# Reading a nanobody interface with a YgiT-type zinc finger protein

The target is a YgiT-type zinc finger domain protein from candidate division NC10: MKCDICGKNSAKVRRLTQPVGRDSSSFLVRNVPVVSCLSCGESYLTAETLKELERMRLHWRELTKQEKVPVATFVGAA

The starting binder is a 125-residue nanobody: QVQLVESGGGVVQPGRSLRLSCAASGSIFSITKAGWYRQAPGKQRELVASINVRRGETNYADSVKGRFTISRDNSKNTMYLQMNSLKPEDTAVYYCYALVRLLDFFIFNFKVPYWGQGTQVTVSS

Predicted structure:
Amino acid sequence: MKCDICGKNSAKVRRLTQPVGRDSSSFLVRNVPVVSCLSCGESYLTAETLKELERMRLHWRELTKQEKVPVATFVGAA
Amino acid sequence: QVQLVESGGGVVQPGRSLRLSCAASGSIFSITKAGWYRQAPGKQRELVASINVRRGETNYADSVKGRFTISRDNSKNTMYLQMNSLKPEDTAVYYCYALVRLLDFFIFNFKVPYWGQGTQVTVSS
């Protein structure tokens, strides 16, 4: 597909799991389409994807299920 | 809500200069990359110039190297394209773009591209 940044026909959609939100109100979204260009190396979200993520953030309580995730805490000085 | 607004286009004679401006406004955390594309009638949109904001690296299309210069004013979120020695083949609608991290939306290592409405540049006798 055509890259929105460099204009070359070398972009692919990759489906990734991404955290959305901040701190205690964050949640994971699976299958997020991320456009990645093999020519210029940029990765970006389309406007359609951003709009959907914003909708999901507003309605996250209704749209999410609780799942177990391994969690580590960084220990050490910055 | 990010908006890009171009200005500075017009009609000029060959050999003259124009300076395009692109002002960015809205809920911007940072601009990571910005640049200019152009599209002539019946042709595909082509990259003219770009700048990687963090590295300061610039790139130009071969057809404009040595004639066009991209620059930024970080304090105003404004980008410029200085176009010298204009030729009839530079006639096109010029679009600015910016790859933006949004202030109110936080996804690690992802950016959103925004485009201006375009400004016409016509180079003719």

Every structure and binding outcome here is a computed prediction, and none comes from an assay. Residues are numbered sequentially along each chain, without an antibody numbering scheme.

The target's site spans a loop around D4, I5 and C6, strands carrying Q18, V20, V34 and E42 to L45, and a helical stretch from A47 to R57. The nanobody meets it mostly through CDR3, helped by K33 in CDR1 and framework residues Y37 and W115. Each candidate substitutes binder residues in the parent sequence, the best design so far, and is compared with it. The parent carries forward unless a replacement is noted.

## Candidate 1: Y97V and K111Y

In what direction, if any, would Y97V with K111Y move binding?

Prediction: Downward. In the parent, Y97 packs against target I5, while K111 forms a salt bridge with target E42 and a backbone hydrogen bond with target L45. The candidate has no reliable pose, but tyrosine cannot supply lysine's charge, which may matter.

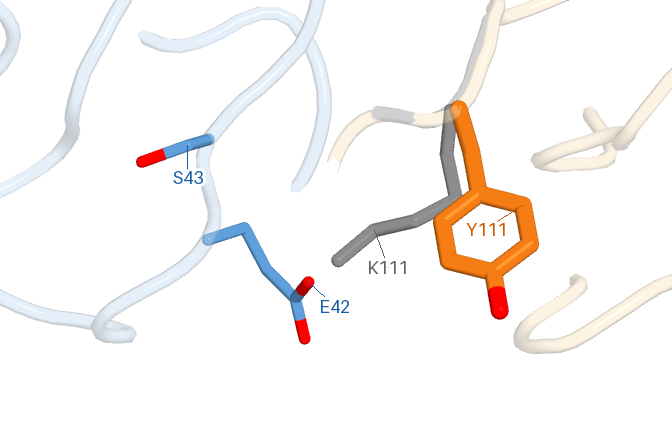
K111Y beside target E42 and S43, with the old side chain gray, the new one orange and target residues blue. Only one of the repeated predictions is pictured each time, with dashes for its possible hydrogen bonds; the text follows the consensus of the predictions, so the two can differ.

## Candidate 2: L99R and K111Y

True or false: L99R with K111Y strengthens binding.

Prediction: False; binding gets weaker. L99 normally lies against target I5 and E42. Arginine there might in principle replace the charge lost at 111, yet no dependable pose emerges and there is no sign of rescue.

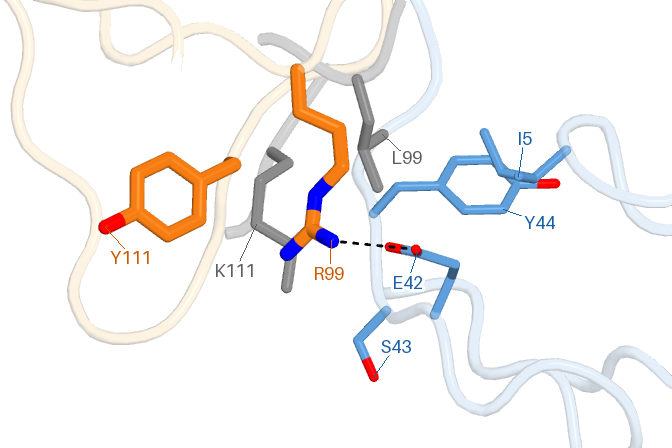
L99R and K111Y near target I5, E42, S43 and Y44.

## Candidate 3: L99Y and V112Y

Is the interaction likely to be reinforced by L99Y with V112Y?

Prediction: No, likely left as is. Larger aromatic rings replace L99, beside target I5, and V112, which touches target L50. Their placement is uncertain, so contacts cannot explain the tie.

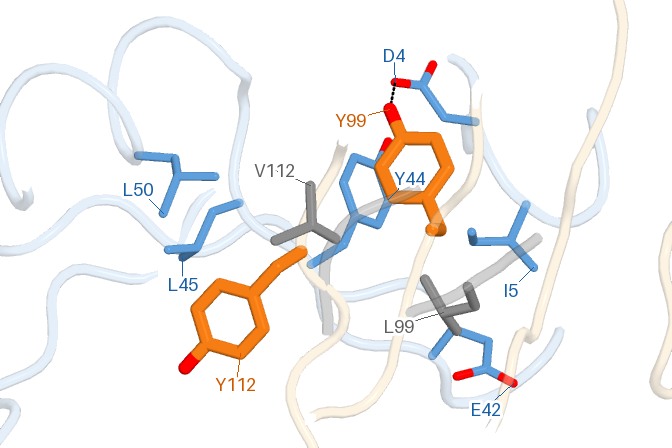
L99Y and V112Y with target I5, E42, Y44 and L50.

## Candidate 4: L102S and F110I

Do L102S and F110I weaken or strengthen binding?

Prediction: They weaken it. The parent's L102 covers target L50, and F110 rests on target Q18, V34 and L45. Both replacements offer less nonpolar surface, a plausible cost, though the resulting pose is unresolved.

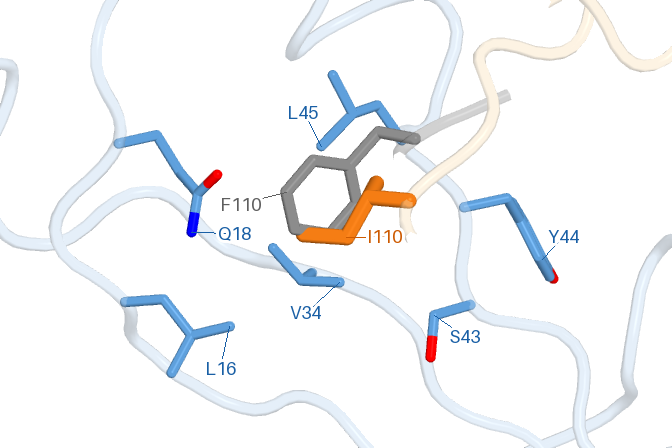
F110I among target Q18, V34 and L45.

## Candidate 5: L99Y and D104E

Which way, if any, would L99Y with D104E move binding?

Prediction: No direction; it stays put. D104 hydrogen bonds to target R57 through its backbone, which glutamate could also do. Tyrosine at 99 again brings no evident net cost, but there is no trustworthy pose to interpret.

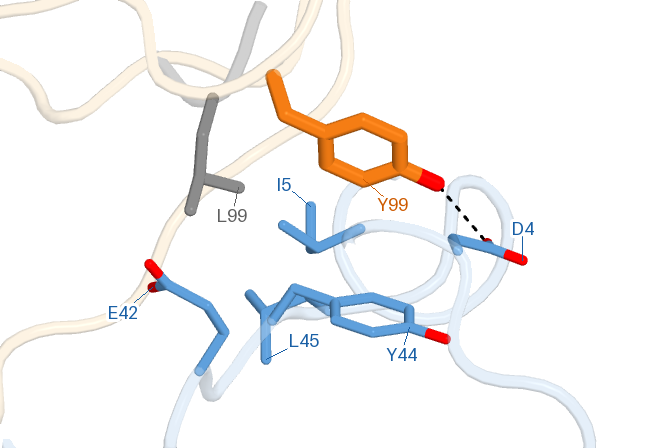
L99Y near target I5, E42 and Y44.

## Candidate 6: F105Y and V112P

True or false: F105Y with V112P strengthens binding.

Prediction: False; binding weakens. F105 sits against target V20, L50, L53 and E54, a largely nonpolar patch that may not welcome a hydroxyl. Proline could also constrain the backbone beside K111. The pose is too uncertain to test either idea.

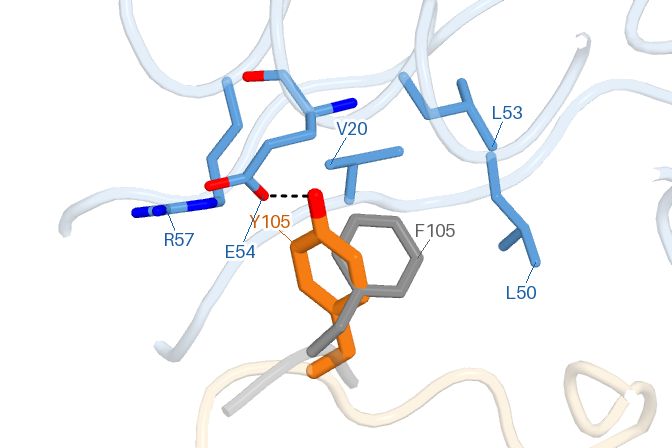
F105Y facing target V20, L50, L53 and E54.

## Candidate 7: F110R and V112I

Are F110R and V112I likely to reinforce the interaction?

Prediction: No, it likely stays about the same. R110 keeps the packing on target Q18, V34 and L45 and adds a hydrogen bond to Q18. I112 still touches target L50, and binder I107 gains packing on target L45. Arginine's long stem apparently stands in for the ring.

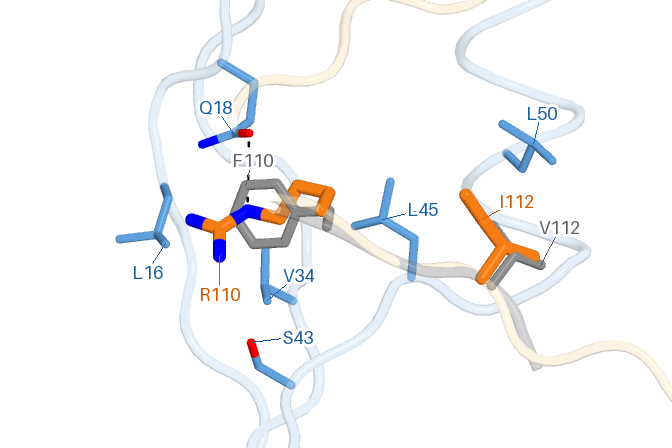
F110R and V112I with target Q18, V34, L45 and L50.

## Candidate 8: Y97L and V112P

Do Y97L and V112P weaken or strengthen binding?

Prediction: They weaken it. The ring against target I5 is removed, and proline again replaces the valine against target L50. No clear pose results. Both proline candidates decline, but each carries a second substitution that could be responsible.

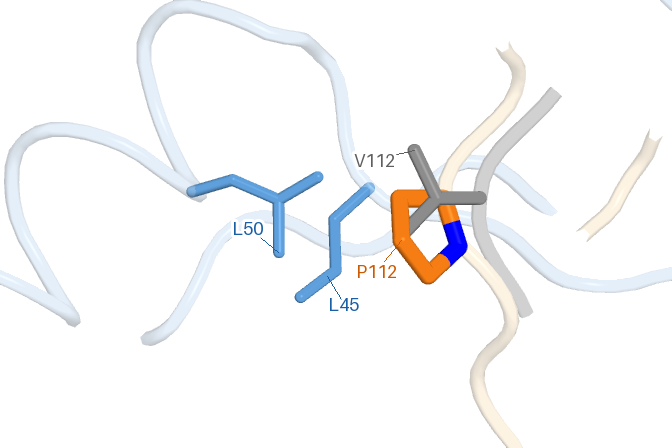
V112P beside target L45 and L50.

## Candidate 9: Y97F and L99I

In what direction, if any, would Y97F with L99I move binding?

Prediction: Downward. Both parent residues pack on target I5. These conservative changes remove a hydroxyl and shift a branch point, suggesting that fit here is sensitive to detail, although no credible pose shows why.

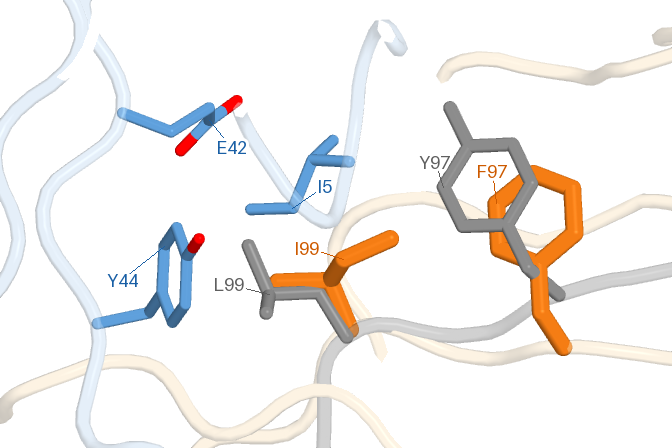
Y97F and L99I around target I5, E42 and Y44.

## Candidate 10: F106V and F110L

True or false: F106V with F110L strengthens binding.

Prediction: False; binding is essentially unchanged. F106 only grazes target G21 and R57, and valine makes no lasting contact. L110 holds target Q18 and L45 but loses V34. A new salt bridge from binder D104 to target R57 may compensate.

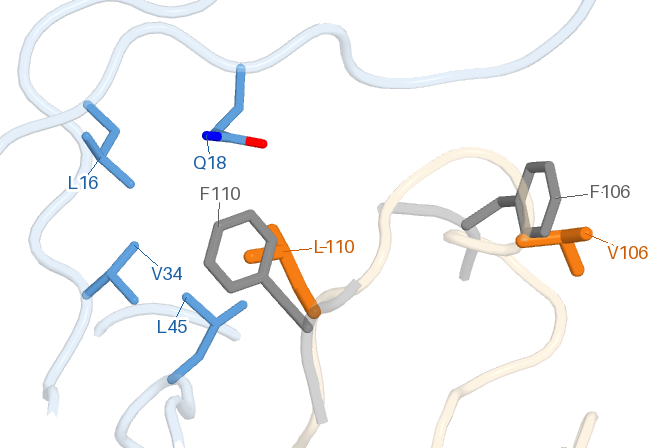
F110L near target Q18, V34 and L45.

## Candidate 11: Y97H and I107M

Is the interaction likely to be reinforced by Y97H with I107M?

Prediction: No, likely undermined. Histidine puts a smaller, more polar ring at the position facing target I5, while methionine replaces an isoleucine that brushes target P19, L45 and L53. The pose is uncertain, but every candidate replacing Y97 has declined.

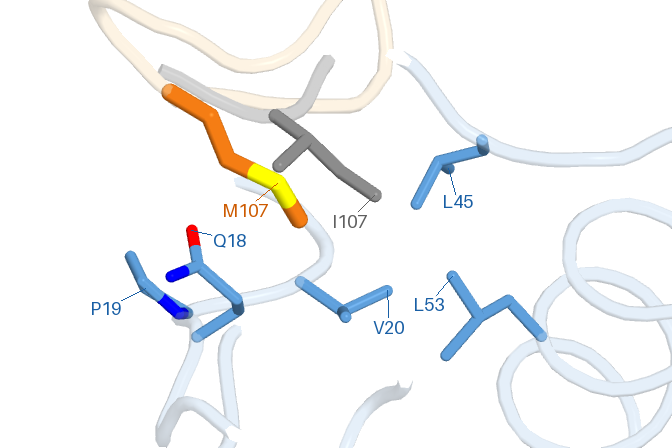
I107M near target P19, L45 and L53.

## Candidate 12: K33R and P113L

Do K33R and P113L weaken or strengthen binding?

Prediction: They strengthen it greatly, and this becomes the parent sequence. R33 keeps lysine's packing on target I5 and E42 and the E42 salt bridge, adding a hydrogen bond to the backbone of target C40. P113 packed on target I5 and Y44; L113 packs on D4 and Y44 and forms backbone hydrogen bonds with target L45 and A47.

Unlike proline, leucine has a backbone NH to donate, which plausibly helps CDR3 pair with the target strand, though neither substitution is tested alone. Elsewhere, binder Y37 shifts toward target D4, L99 gains target Y44, and F105 leaves target L50 and E54.

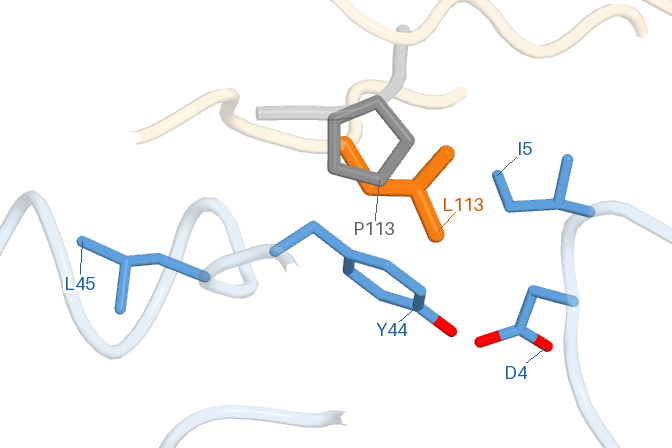
P113L with target D4, I5, Y44 and L45.

## Candidate 13: R33Y and F105S

Which way, if any, would R33Y with F105S move binding?

Prediction: Neither way; it holds level. Y33 still packs on target I5 and E42 but gives up the salt bridge and the bond to target C40. F105 now rests on target R22, which serine hardly reaches. New contacts, including binder Q1 bonding to target E54, may offset the losses.

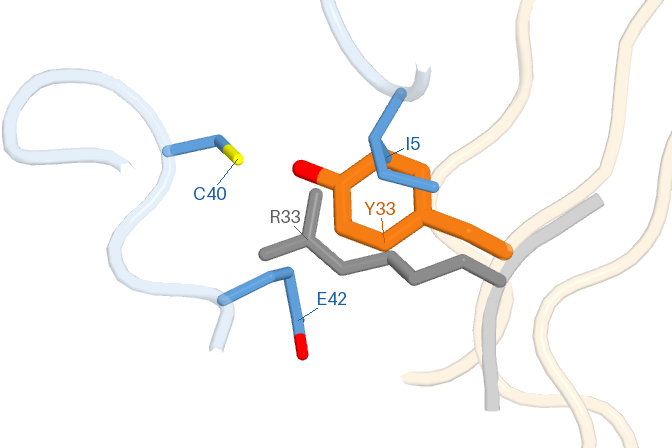
R33Y beside target I5, C40 and E42.

## Candidate 14: V112L and Y114R

True or false: V112L with Y114R strengthens binding.

Prediction: False; binding gets much weaker. L112 retains target L45 and L50 but loses A47. Y114 also packed on target A47, whereas R114 merely skims L50. Binder L102, F105 and F106 shed contacts too, suggesting that uncovering A47 accompanies a wider loosening of CDR3.

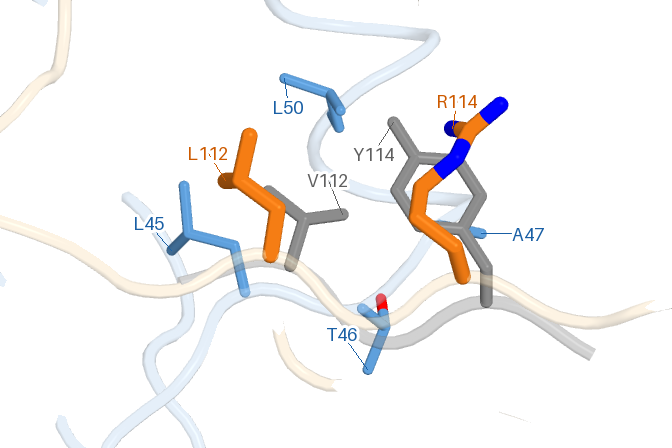
V112L and Y114R near target L45, T46, A47 and L50.

## Candidate 15: R33N and Y114R

Are R33N and Y114R likely to reinforce the interaction?

Prediction: No, they likely undermine it. Short, neutral N33 touches target I5 but loses E42 and C40. R114 again abandons target A47, and binder F106 loses its backbone bond to target G21. Since Y33 lacked the salt bridge without a net decline, lost packing may matter more than lost charge.

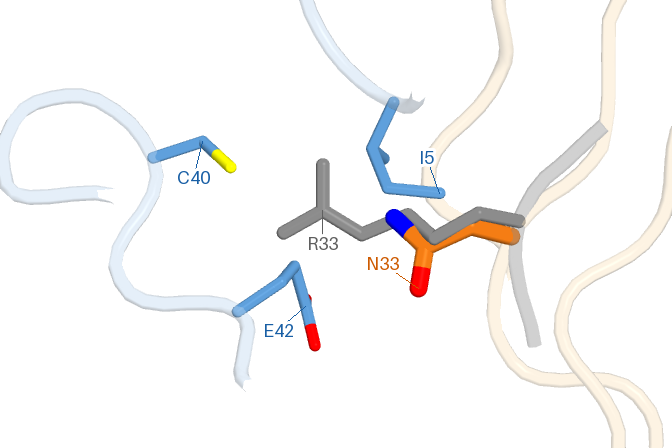
R33N near target I5, C40 and E42.

## Candidate 16: F105S and F106P

Do F105S and F106P weaken or strengthen binding?

Prediction: They strengthen it, giving a new parent sequence. S105 gives up the packing on target R22. F106 had spread across target V20, G21, L50, L53, E54 and R57; P106 keeps L50, E54 and the backbone bond to G21. Binder I107 trades target L50 for Q18. The reduced packing does not explain the gain, but proline may stiffen the loop in a useful shape.

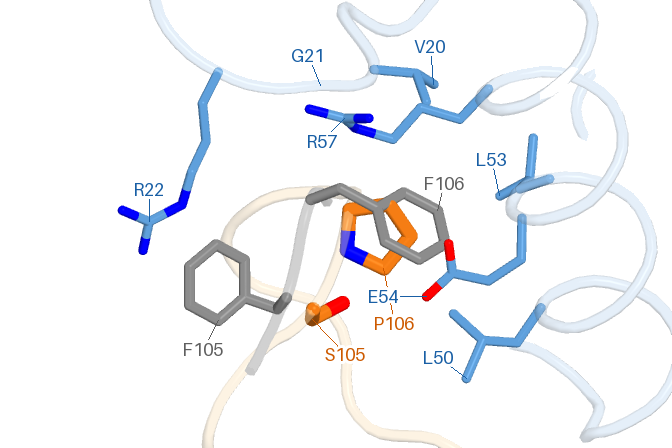
F105S and F106P with target G21, R22, L50 and E54.

## Candidate 17: F110L and Y114E

In what direction, if any, would F110L with Y114E move binding?

Prediction: Sharply downward. L110 loses target V34, E114 only brushes target A47 and L50, and binder L102 and P106 slip off L50. F110L was tolerated in candidate 10, on an earlier parent, so suspicion falls on replacing the ring at 114 with a charge.

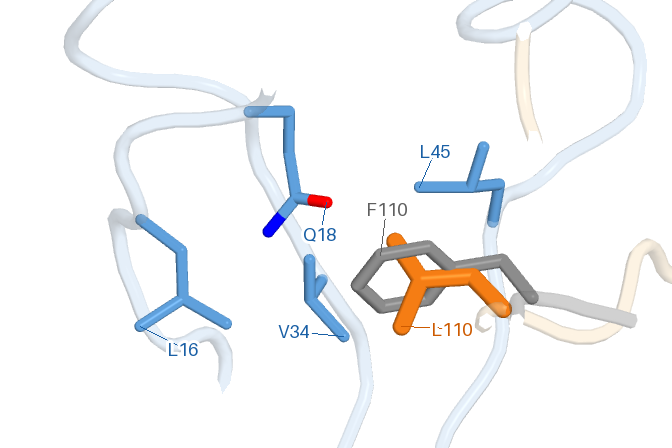
F110L beside target Q18, V34 and L45.

## Candidate 18: P106I and F110M

True or false: P106I with F110M strengthens binding.

Prediction: False; binding barely changes. I106 keeps the bond to target G21 and extends its packing to V20, L53 and R57. M110 exchanges target Q18 for Y44, while binder L102 loses target L50. Both positions seem to accept other nonpolar shapes.

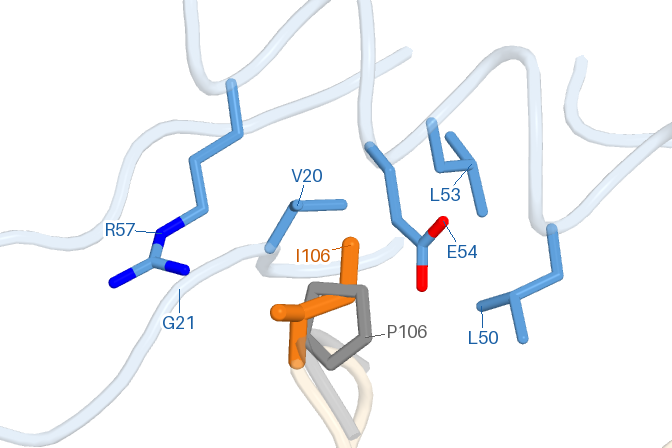
P106I against target V20, G21, L50, L53, E54 and R57.

## Candidate 19: L99S and I107N

Is the interaction likely to be reinforced by L99S with I107N?

Prediction: No, likely severely undermined. L99 packed on target I5, E42 and Y44, a surface serine scarcely reaches. N107 hydrogen bonds to the backbone of target P19 but forfeits isoleucine's packing on target Q18, L45 and L53. The polar bond apparently cannot repay the lost nonpolar contact.

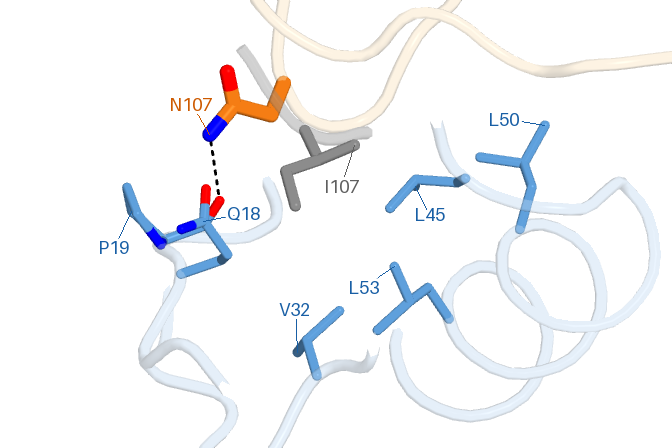
I107N near target Q18, P19, L45 and L53.

## What this target wants from a binder

The best design overall is candidate 16, carrying K33R, F105S, F106P and P113L: QVQLVESGGGVVQPGRSLRLSCAASGSIFSITRAGWYRQAPGKQRELVASINVRRGETNYADSVKGRFTISRDNSKNTMYLQMNSLKPEDTAVYYCYALVRLLDSPIFNFKVLYWGQGTQVTVSS

Its interface is modelled with confidence, and its predicted binding is far better than the starting nanobody's.

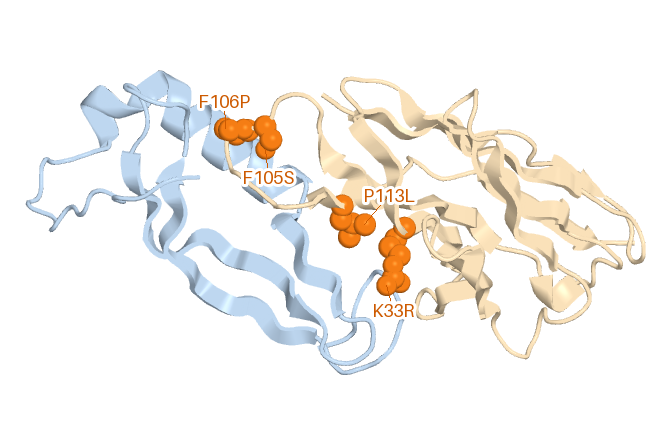
The final complex, with the target pale blue, the binder pale orange and side chains that differ from the start as orange spheres.

The predictions favor a CDR3 that pairs backbone to backbone with the target: K111 and L113 with target L45, L113 with target A47, and position 106 with target G21. Position 113 appears to suit a nonpolar residue with a free backbone NH.

They also favor nonpolar cover around those bonds: Y97 and L99 on target I5, I107 on target L45 and L53, a compact V112 and an aromatic Y114 on target A47, and L102 on target L50. Binder R33 and K111 complement target E42, although tyrosine can serve at 33. Framework Y37, R45 and W115 engage target D4.

There is more latitude at binder 105, which can be small, at 106, which takes proline or isoleucine, and at 110, which accepts several bulky or long side chains. The changes to avoid are charges at 114, small polar residues at 99 and 107, proline at 112, and replacing Y97 or K111. All were tried in pairs, so their individual costs remain inferences.